Q: The target is the putative Se/S carrier protein-like domain-containing protein from Helicobacter sp. MIT 99-5507, possibly one domain of it: MQKKKNKAMKGYLIFDVDFYAFQVEKLLKQSKISHKITTIPREISSDCGIAIYIDDFSLVDLLLTNYNIPYKFKEIKN

The starting binder is a nanobody: QVQLVESGGGLVQAEGSLRLSCLVSGDTSDSDSMGWYRQAPGKQREFVARILSGGRINYADSVRGRFTISKDNSKKTLYLQMGSLQPEDTAVYYCRLIDGSNYWGQGTQVTVSS

A model of the two together, with the target as the first chain:
């Protein structure tokens, strides 16, 4: 039987270049979506760079798709 | 390189059922998050269902209890079993690889007649 309520899908947005990270930050602020600028966690990648932590991927999923902003998403498992 | 190919769409009467398939090819992991999305004419694309990398499943409220997402890793295939179909479910349905880089299929048309 399917669950009646979805759990929040927490995780990191990761970008190939910092330009996309700043572009997304601006969009998230304009949309008043909770986020935190951070560095890419070492357990995800040894690469240096900016990541954006988000509390619920469902809030940004199609927003970023509609603006054609390339990103990678890595979910945090609890 | 990843390719996603949807199939199983078609014309079906209201209250009917349909199973969509999405064949995944290329460099992917069995734990990659995947999902189904849909876009009706004149509307924005919307989320339908997704399987997260940890195996948890999310559904849009509009399909919860009627649709079932599943994955068969041995066949590299993502499924969407659609039941109790209604005319408002008419849309192009897209398969998507979410975790990592974002890949989309070309879509398969589902039309539900009254």
């Amino acid at each position: 039987m399917q669950k009646k309520k979805n759990k929040a899908m927490k995780g990191y947005l990761i970008f190939d270049v910092d330009f996309y990270a700043f572009q997304v930050e601006k969009l998230l602020k304009q949309s008043k979506i909770s986020h935190k600028i951070t560095t890419i966690p070492r357990e995800i990648s040894s690469d240096c760079g900016i990541a954006i932590y988000i509390d619920d991927f469902s809030l940004v999923d199609l927003l970023l798709t509609n603006y054609n902003i390339p990103y990678k998403f890595k979910e945090i498992k609890n | 390189q990843v390719q996603l190919v949807e199939s199983g769409g078609g014309l079906v009467q209201a209250e009917g059922s349909l199973r969509l398939s999405c064949l995944v090819s290329g460099d992917t992991s069995d734990s990659d998050s995947m999902g189904w999305y849909r876009q009706a004419p004149g509307k924005q694309r919307e989320f339908v269902a997704r399987i997260l990398s940890g195996g948890r499943i999310n559904y849009a409220d509009s399909v919860r209890g009627r649709f079932t997402i599943s994955k068969d890793n041995s066949k590299k295939t993502l499924y969407l079993q659609m039941g109790s179909l209604q005319p408002e479910d008419t849309a192009v349905y897209y398969c998507r690889l979410i975790d990592g880089s974002n890949y989309w299929g070309q879509g398969t048309q589902v039309t539900v007649s009254s």

Where do they meet?

A: The target site spans a loop from K3 to M9, a helical face bearing F57, D61, L62 and T65, and a strand with its flanking loops from I69 to K77. Numbering is sequential along each chain, with no antibody scheme, and every mutation is in the binder. All structures and binding effects here are computed, not measured.

Q: What comes of S53G, R56K and I98N? In CDR2, S53 hydrogen-bonds to target E75 and R56 forms a salt bridge with it; I98 in CDR3 rests on target F57.

A: Computed binding goes down sharply, and no reliable pose emerges. Disturbing both polar and hydrophobic contacts may be too much, so the start remains the baseline.

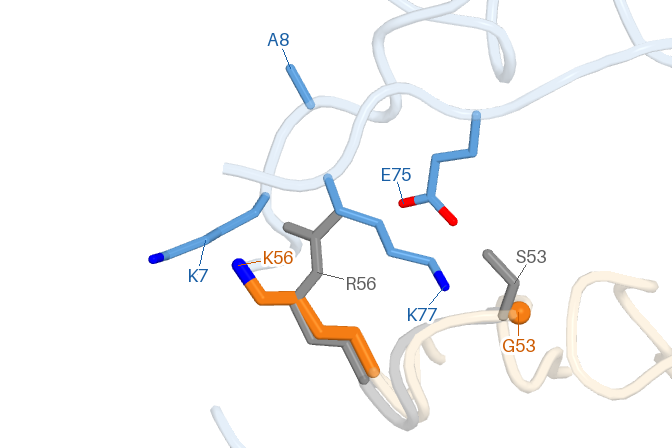
R56K and S53G are overlaid on the earlier pose near target K7, A8, E75 and K77, with old side chains gray, new ones orange and target residues blue. Only one of the repeated predictions is pictured each time, with dashes for its possible hydrogen bonds; a bond that most other predictions lack is treated as absent in the text.

Q: And M34I, G54Y and N102P? M34 has no steady contact, G54 grazes target E75 and K77, and N102 hydrogen-bonds to target Y71's backbone.

A: The variant ranks worse, with an uncertain placement. Proline cannot donate a hydrogen bond and may distort CDR3, though any of these mutations could be responsible.

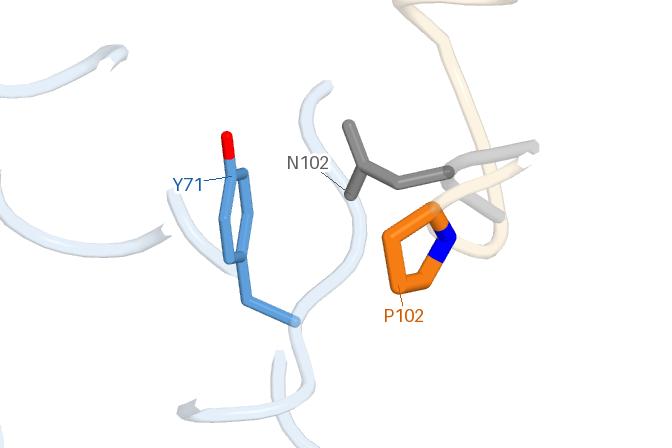
N102P is overlaid on the earlier pose beside target Y71.

Q: What about R50F, L52S and R96H? Both arginines pair with target D61. R50 and L52 touch target M9, L52 also meets E75, and R96 hydrogen-bonds to target Y71.

A: Predicted affinity decreases greatly, leaving no trustworthy pose. Removing both positive partners of D61 is a plausible cause.

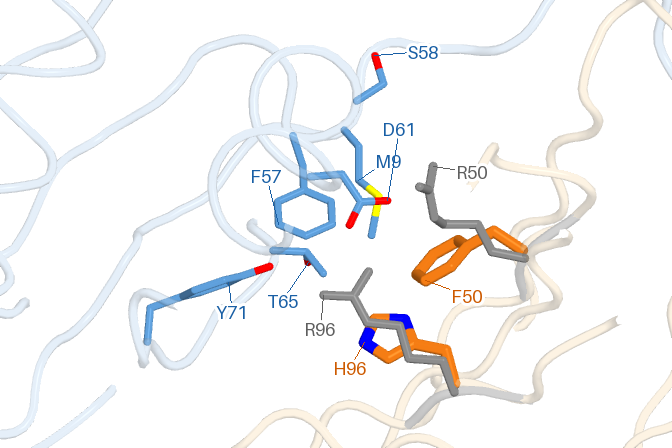
R50F and R96H are overlaid on the earlier pose near target M9, F57, D61 and Y71.

Q: How do L52R, D99N and G100F fare? L52 lies against target M9 and E75, D99 skims target F73 to E75, and G100 bonds backbone to backbone with F73.

A: They are predicted to strengthen binding and become the baseline. R52 keeps the M9 contact, pairs with E75 and hydrogen-bonds to the target backbone at K7 and A8, while S53 and R56 lose their E75 bonds. N99 takes over the F73 backbone bond, and F100 leans on target K72. The gain cannot be assigned to one mutation.

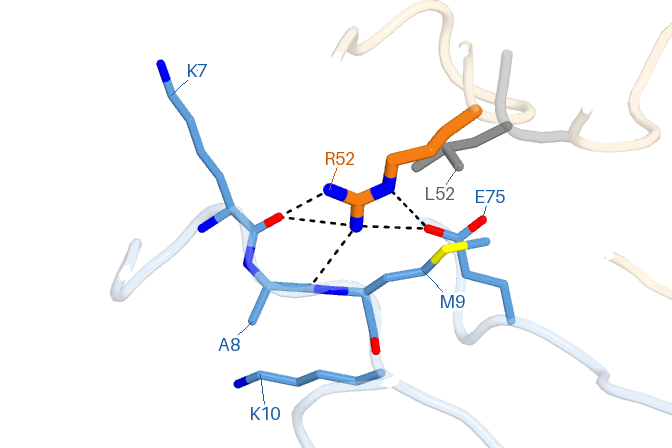
L52R is shown with target K7, A8, M9 and E75.

Q: From there, what of R52L, R56S and N99E? R52 and N99 make those new bonds, and R56 now lies against target K7.

A: Computed binding is essentially unchanged, so the baseline stays. L52 touches target K7 and M9, S56 still meets K7, and E99 sits near the like-charged target E75. New hydrogen bonds from binder S53 to E75 and N58 to K7's backbone may offset the losses.

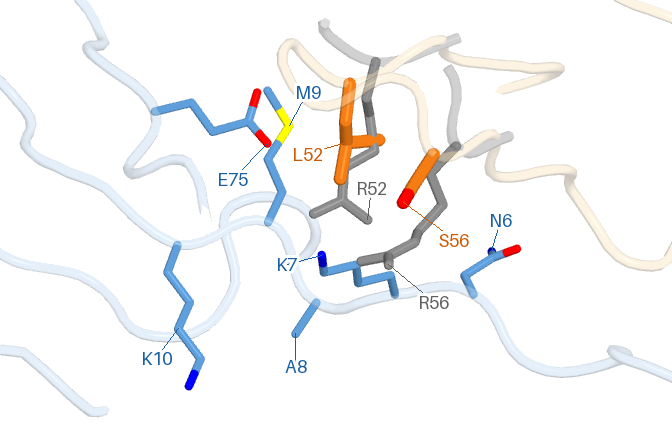
R52L and R56S appear beside target N6, K7, M9 and E75.

Q: And S31Y, R52K and N58S? S31 in CDR1 brushes target K77, R52 links the target's K7–M9 loop to E75, and N58 has no lasting contact.

A: This variant is predicted to bind more weakly. Y31 finds no steady partner, and S58 touches target N6. K52 keeps the salt bridge but not the loop contacts, which may need arginine's branched, hydrogen-bonding tip.

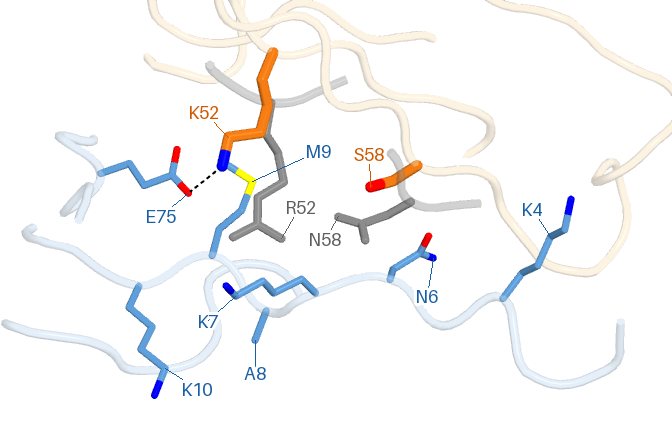
R52K and N58S are drawn with target N6, K7, A8, M9 and E75.

Q: What happens with R56P, R96K and F100V? The old residues contact target K7, D61 with Y71, and K72, respectively.

A: The design ranks far worse, and its pose shifts. P56 loses contact, V100 still meets K72, and K96 only grazes target T65 and Y71. Positive charge alone may not suffice at 96, though the other mutations cloud that inference.

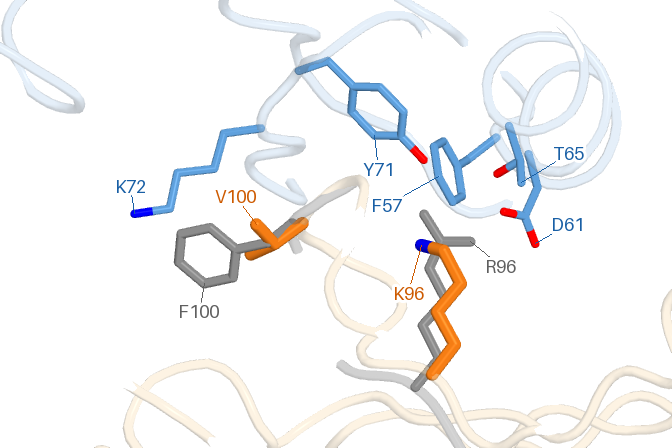
R96K and F100V are shown with target D61, T65, Y71 and K72.

Q: How about S33G, S53F and I98L? S33 lightly contacts target M9 and E75, S53 skirts target E75 and K77, and I98 sits on target F57.

A: Computed binding goes down steeply, without a dependable pose. Phenylalanine may crowd a charged patch, or leucine may fit F57 poorly.

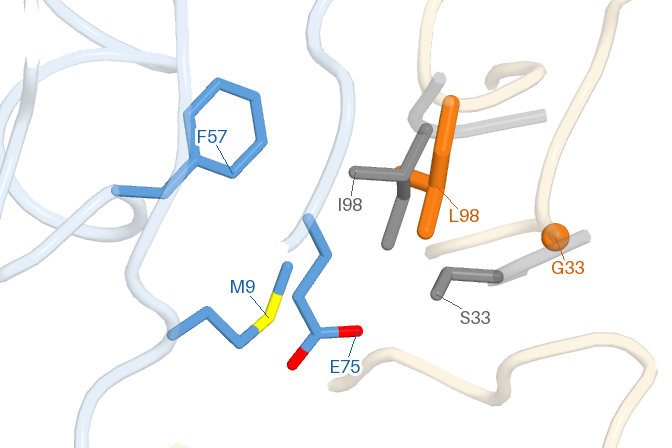
I98L and S33G appear near target M9, F57 and E75.

Q: And R50W, I98Y and S101V? R50 meets target M9 and D61, I98 meets target F57, and S101 nestles against target P70 and Y71, hydrogen-bonding to the latter's backbone.

A: A large decrease in predicted affinity follows, and the placement is unresolved. The bulky rings may not fit, and valine lacks serine's hydroxyl.

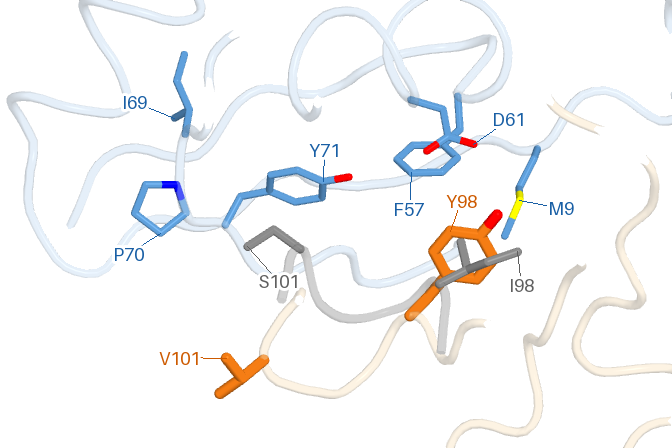
S101V and I98Y are overlaid on the earlier pose near target F57, P70 and Y71.

Q: What does R52L do alone, given R52's bonds to target K7, A8 and E75?

A: It is predicted to weaken binding. The pose moves, with L52 against target M9, F57, F73 and E75, while binder Y37 leaves target D61 and L62. Arginine probably helps fix the orientation, although the earlier neutral variant suggests other changes can compensate.

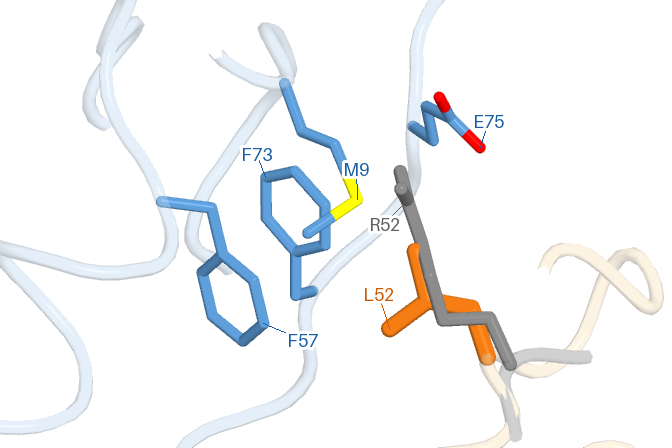
R52L is shown near target M9, F57, F73 and E75, with the old binder overlaid on the new pose.

Q: And R96S alone? R96 has the salt bridge to target D61 and the hydrogen bond to target Y71.

A: It ranks much worse, and no convincing pose remains. Serine is short and uncharged, so those bonds likely serve as an anchor.

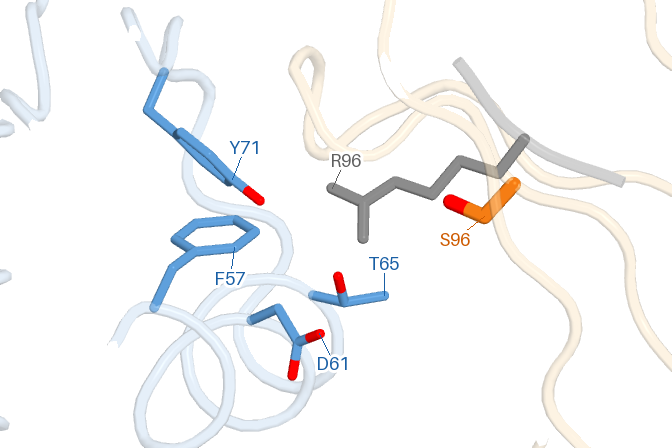
R96S is drawn with target F57, D61, T65 and Y71.

Q: What of S33A, R52L and F100G? S33 grazes target M9 and E75, R52 ties the target loop to E75, and F100 covers target K72.

A: The variant is predicted to bind far more weakly, with no settled pose. Losing F100's ring may compound the cost of R52L.

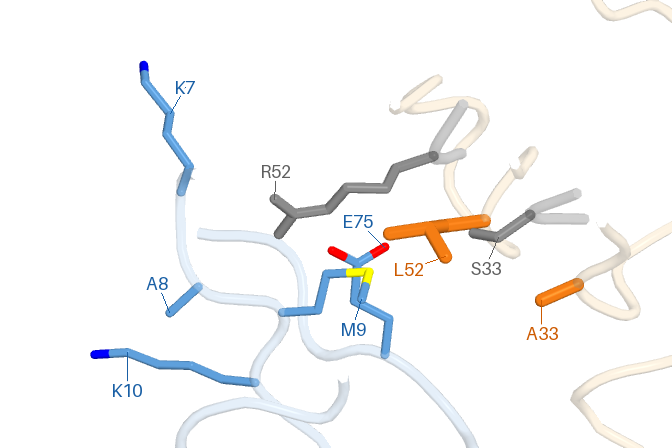
R52L and S33A appear beside target K7, A8, M9 and E75.

Q: And S31K, N99L and S101K? S31 is near target K77, while N99 and S101 bond to the target backbone at F73 and Y71.

A: Predicted affinity decreases markedly, and the pose is unreliable. Added lysines may be repelled by this lysine-rich surface, and CDR3 may lose its strand pairing.

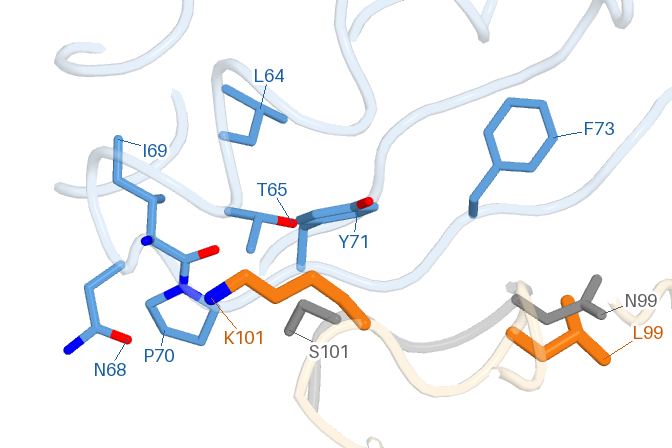
S101K and N99L are shown with target P70, Y71 and F73.

Q: How does F100M fare, where the ring lies on target K72?

A: Computed binding goes down. M100 still touches K72, so the contacts alone don't explain it; an aromatic face may suit lysine better.

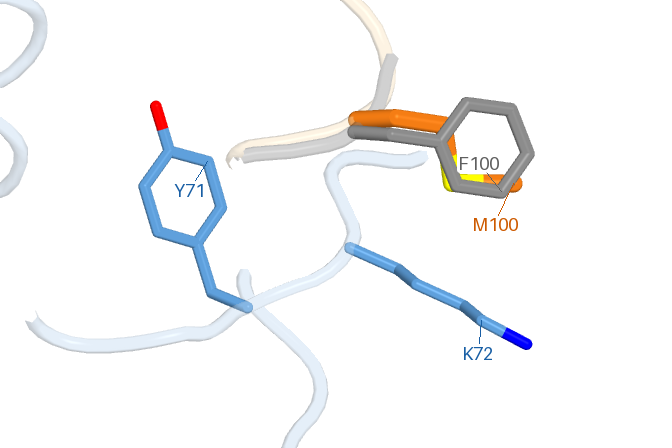
F100M is drawn beside target Y71 and K72.

Q: What about S31D, N58D and N102Y? S31 brushes target K77, and neither asparagine has a steady partner in the baseline.

A: Predicted affinity increases, and this becomes the baseline. D31 forms a salt bridge with K77, D58 touches target N6, and Y102 skims target Y71 and K72. Binder Y59 and R64 gain hydrogen bonds to N6, as does S53 to K77. Acidic residues plausibly suit the nearby lysines, though no mutation is isolated.

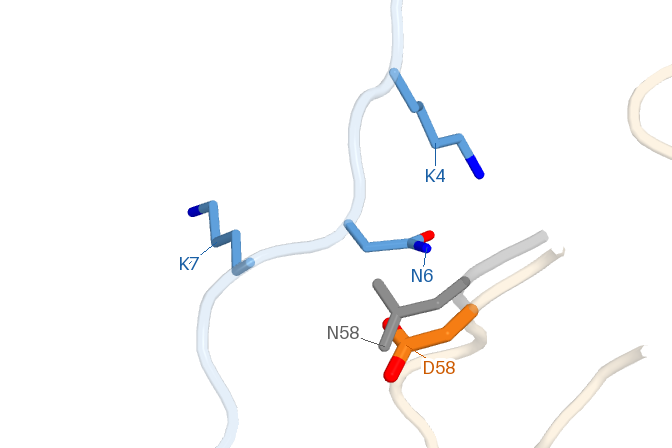
N58D appears with target K4, N6 and K7.

Q: And S33L, where serine only just reaches target M9 and E75?

A: It is predicted to bind more tightly and is carried forward. L33 settles against target F73 and E75, probably filling space that serine left open. Binder S53 trades its K77 bond for a backbone bond to E75, and R50 loses its salt bridge to target D61.

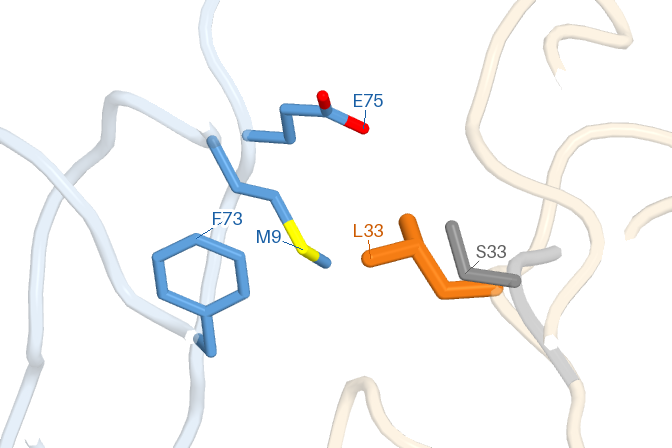
S33L is shown with target M9, F73 and E75.

Q: What follows from D58R, Y59P and Y102G? D58 touches target N6, Y59's backbone bonds to it, and Y102 grazes target P70 to K72.

A: Computed binding goes down a long way. R58 still meets N6, but P59 and G102 make no steady contact, and binder L33 leaves target F73 and E75. Charge reversal near the target's lysines and proline's constrained backbone are both suspects.

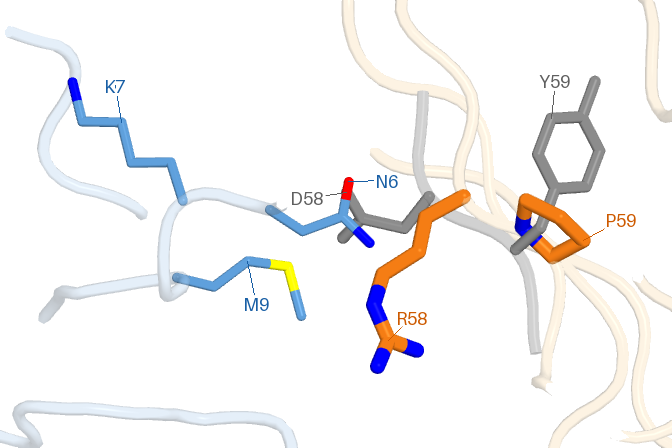
D58R and Y59P are drawn with target N6, K7 and M9.

Q: And D58R and Y59P with Y102S, replacing those same contacts?

A: This too ranks far worse. R58 stays on target N6, P59 and S102 lack partners, and binder R52 loses its bonds to target K7 and A8. The shared mutations may be responsible, but both variants also remove Y102.

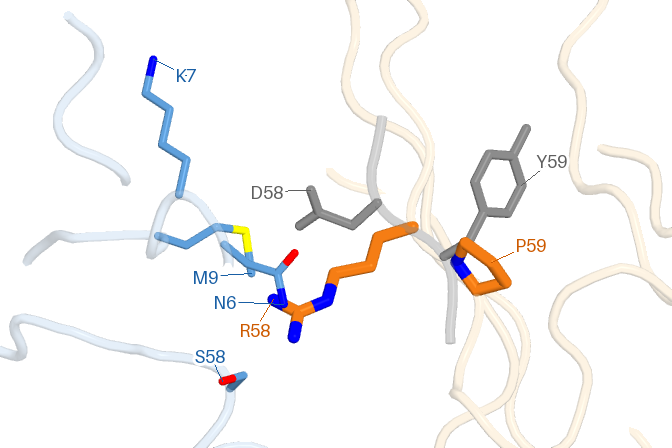
D58R and Y59P appear near target N6, K7, M9 and S58.

Q: What about L33I, R52L and D58N? L33 rests on target F73 and E75, R52 links the target loop to E75, and D58 meets target N6.

A: They are predicted to weaken binding greatly. The pose shifts: I33 meets target F57 and F73, L52 touches M9 and E75, and N58 moves to M9. Binder D31 swaps target K77 for K74. R52L alone also moved the pose, so it likely contributes.

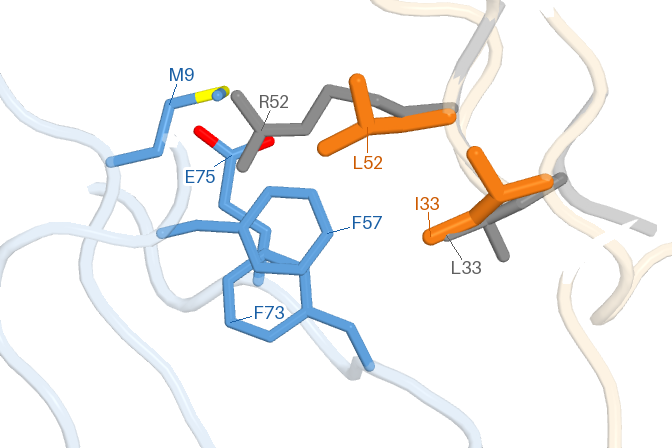
R52L and L33I are shown near target M9, F57, F73 and E75, with the old binder overlaid on the new pose.

Q: Which design is best overall?

A: The one carrying S31D, S33L, L52R, N58D, D99N, G100F and N102Y ranks far better than the start, with a confidently predicted interface: QVQLVESGGGLVQAEGSLRLSCLVSGDTSDDDLMGWYRQAPGKQREFVARIRSGGRIDYADSVRGRFTISKDNSKKTLYLQMGSLQPEDTAVYYCRLINFSYYWGQGTQVTVSS

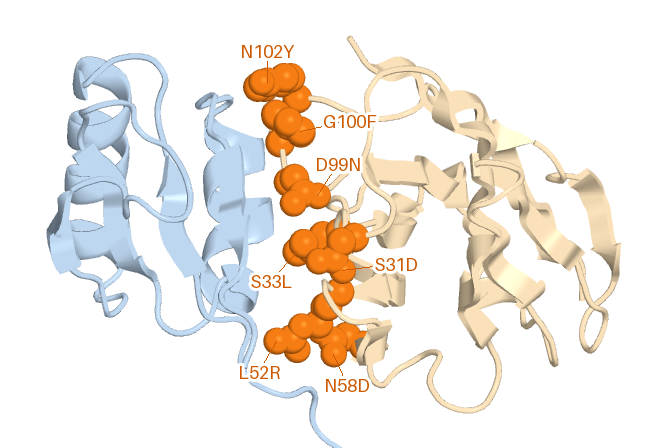
The whole final complex has the target in pale blue, the binder in pale orange and side chains differing from the start as orange spheres.

Q: What does this target want from a binder?

A: The predictions favor arginine at binder 96 for target D61 and Y71, and at 52 to join the target's K7–A8 backbone to E75. They also favor leucine at 33 against target F73 and phenylalanine at 100 over target K72. Each is supported by a single mutation.

Less directly, they favor aspartates at 31 and 58, I98 on target F57, and polar N99 and S101 along the target strand. Binder Y37 and W104 cover the helix, while Y59 and R64 hold target N6. The combined variants argue against prolines at the interface, bulky rings at 50, 53 or 98, and added positive charge facing the target's lysines.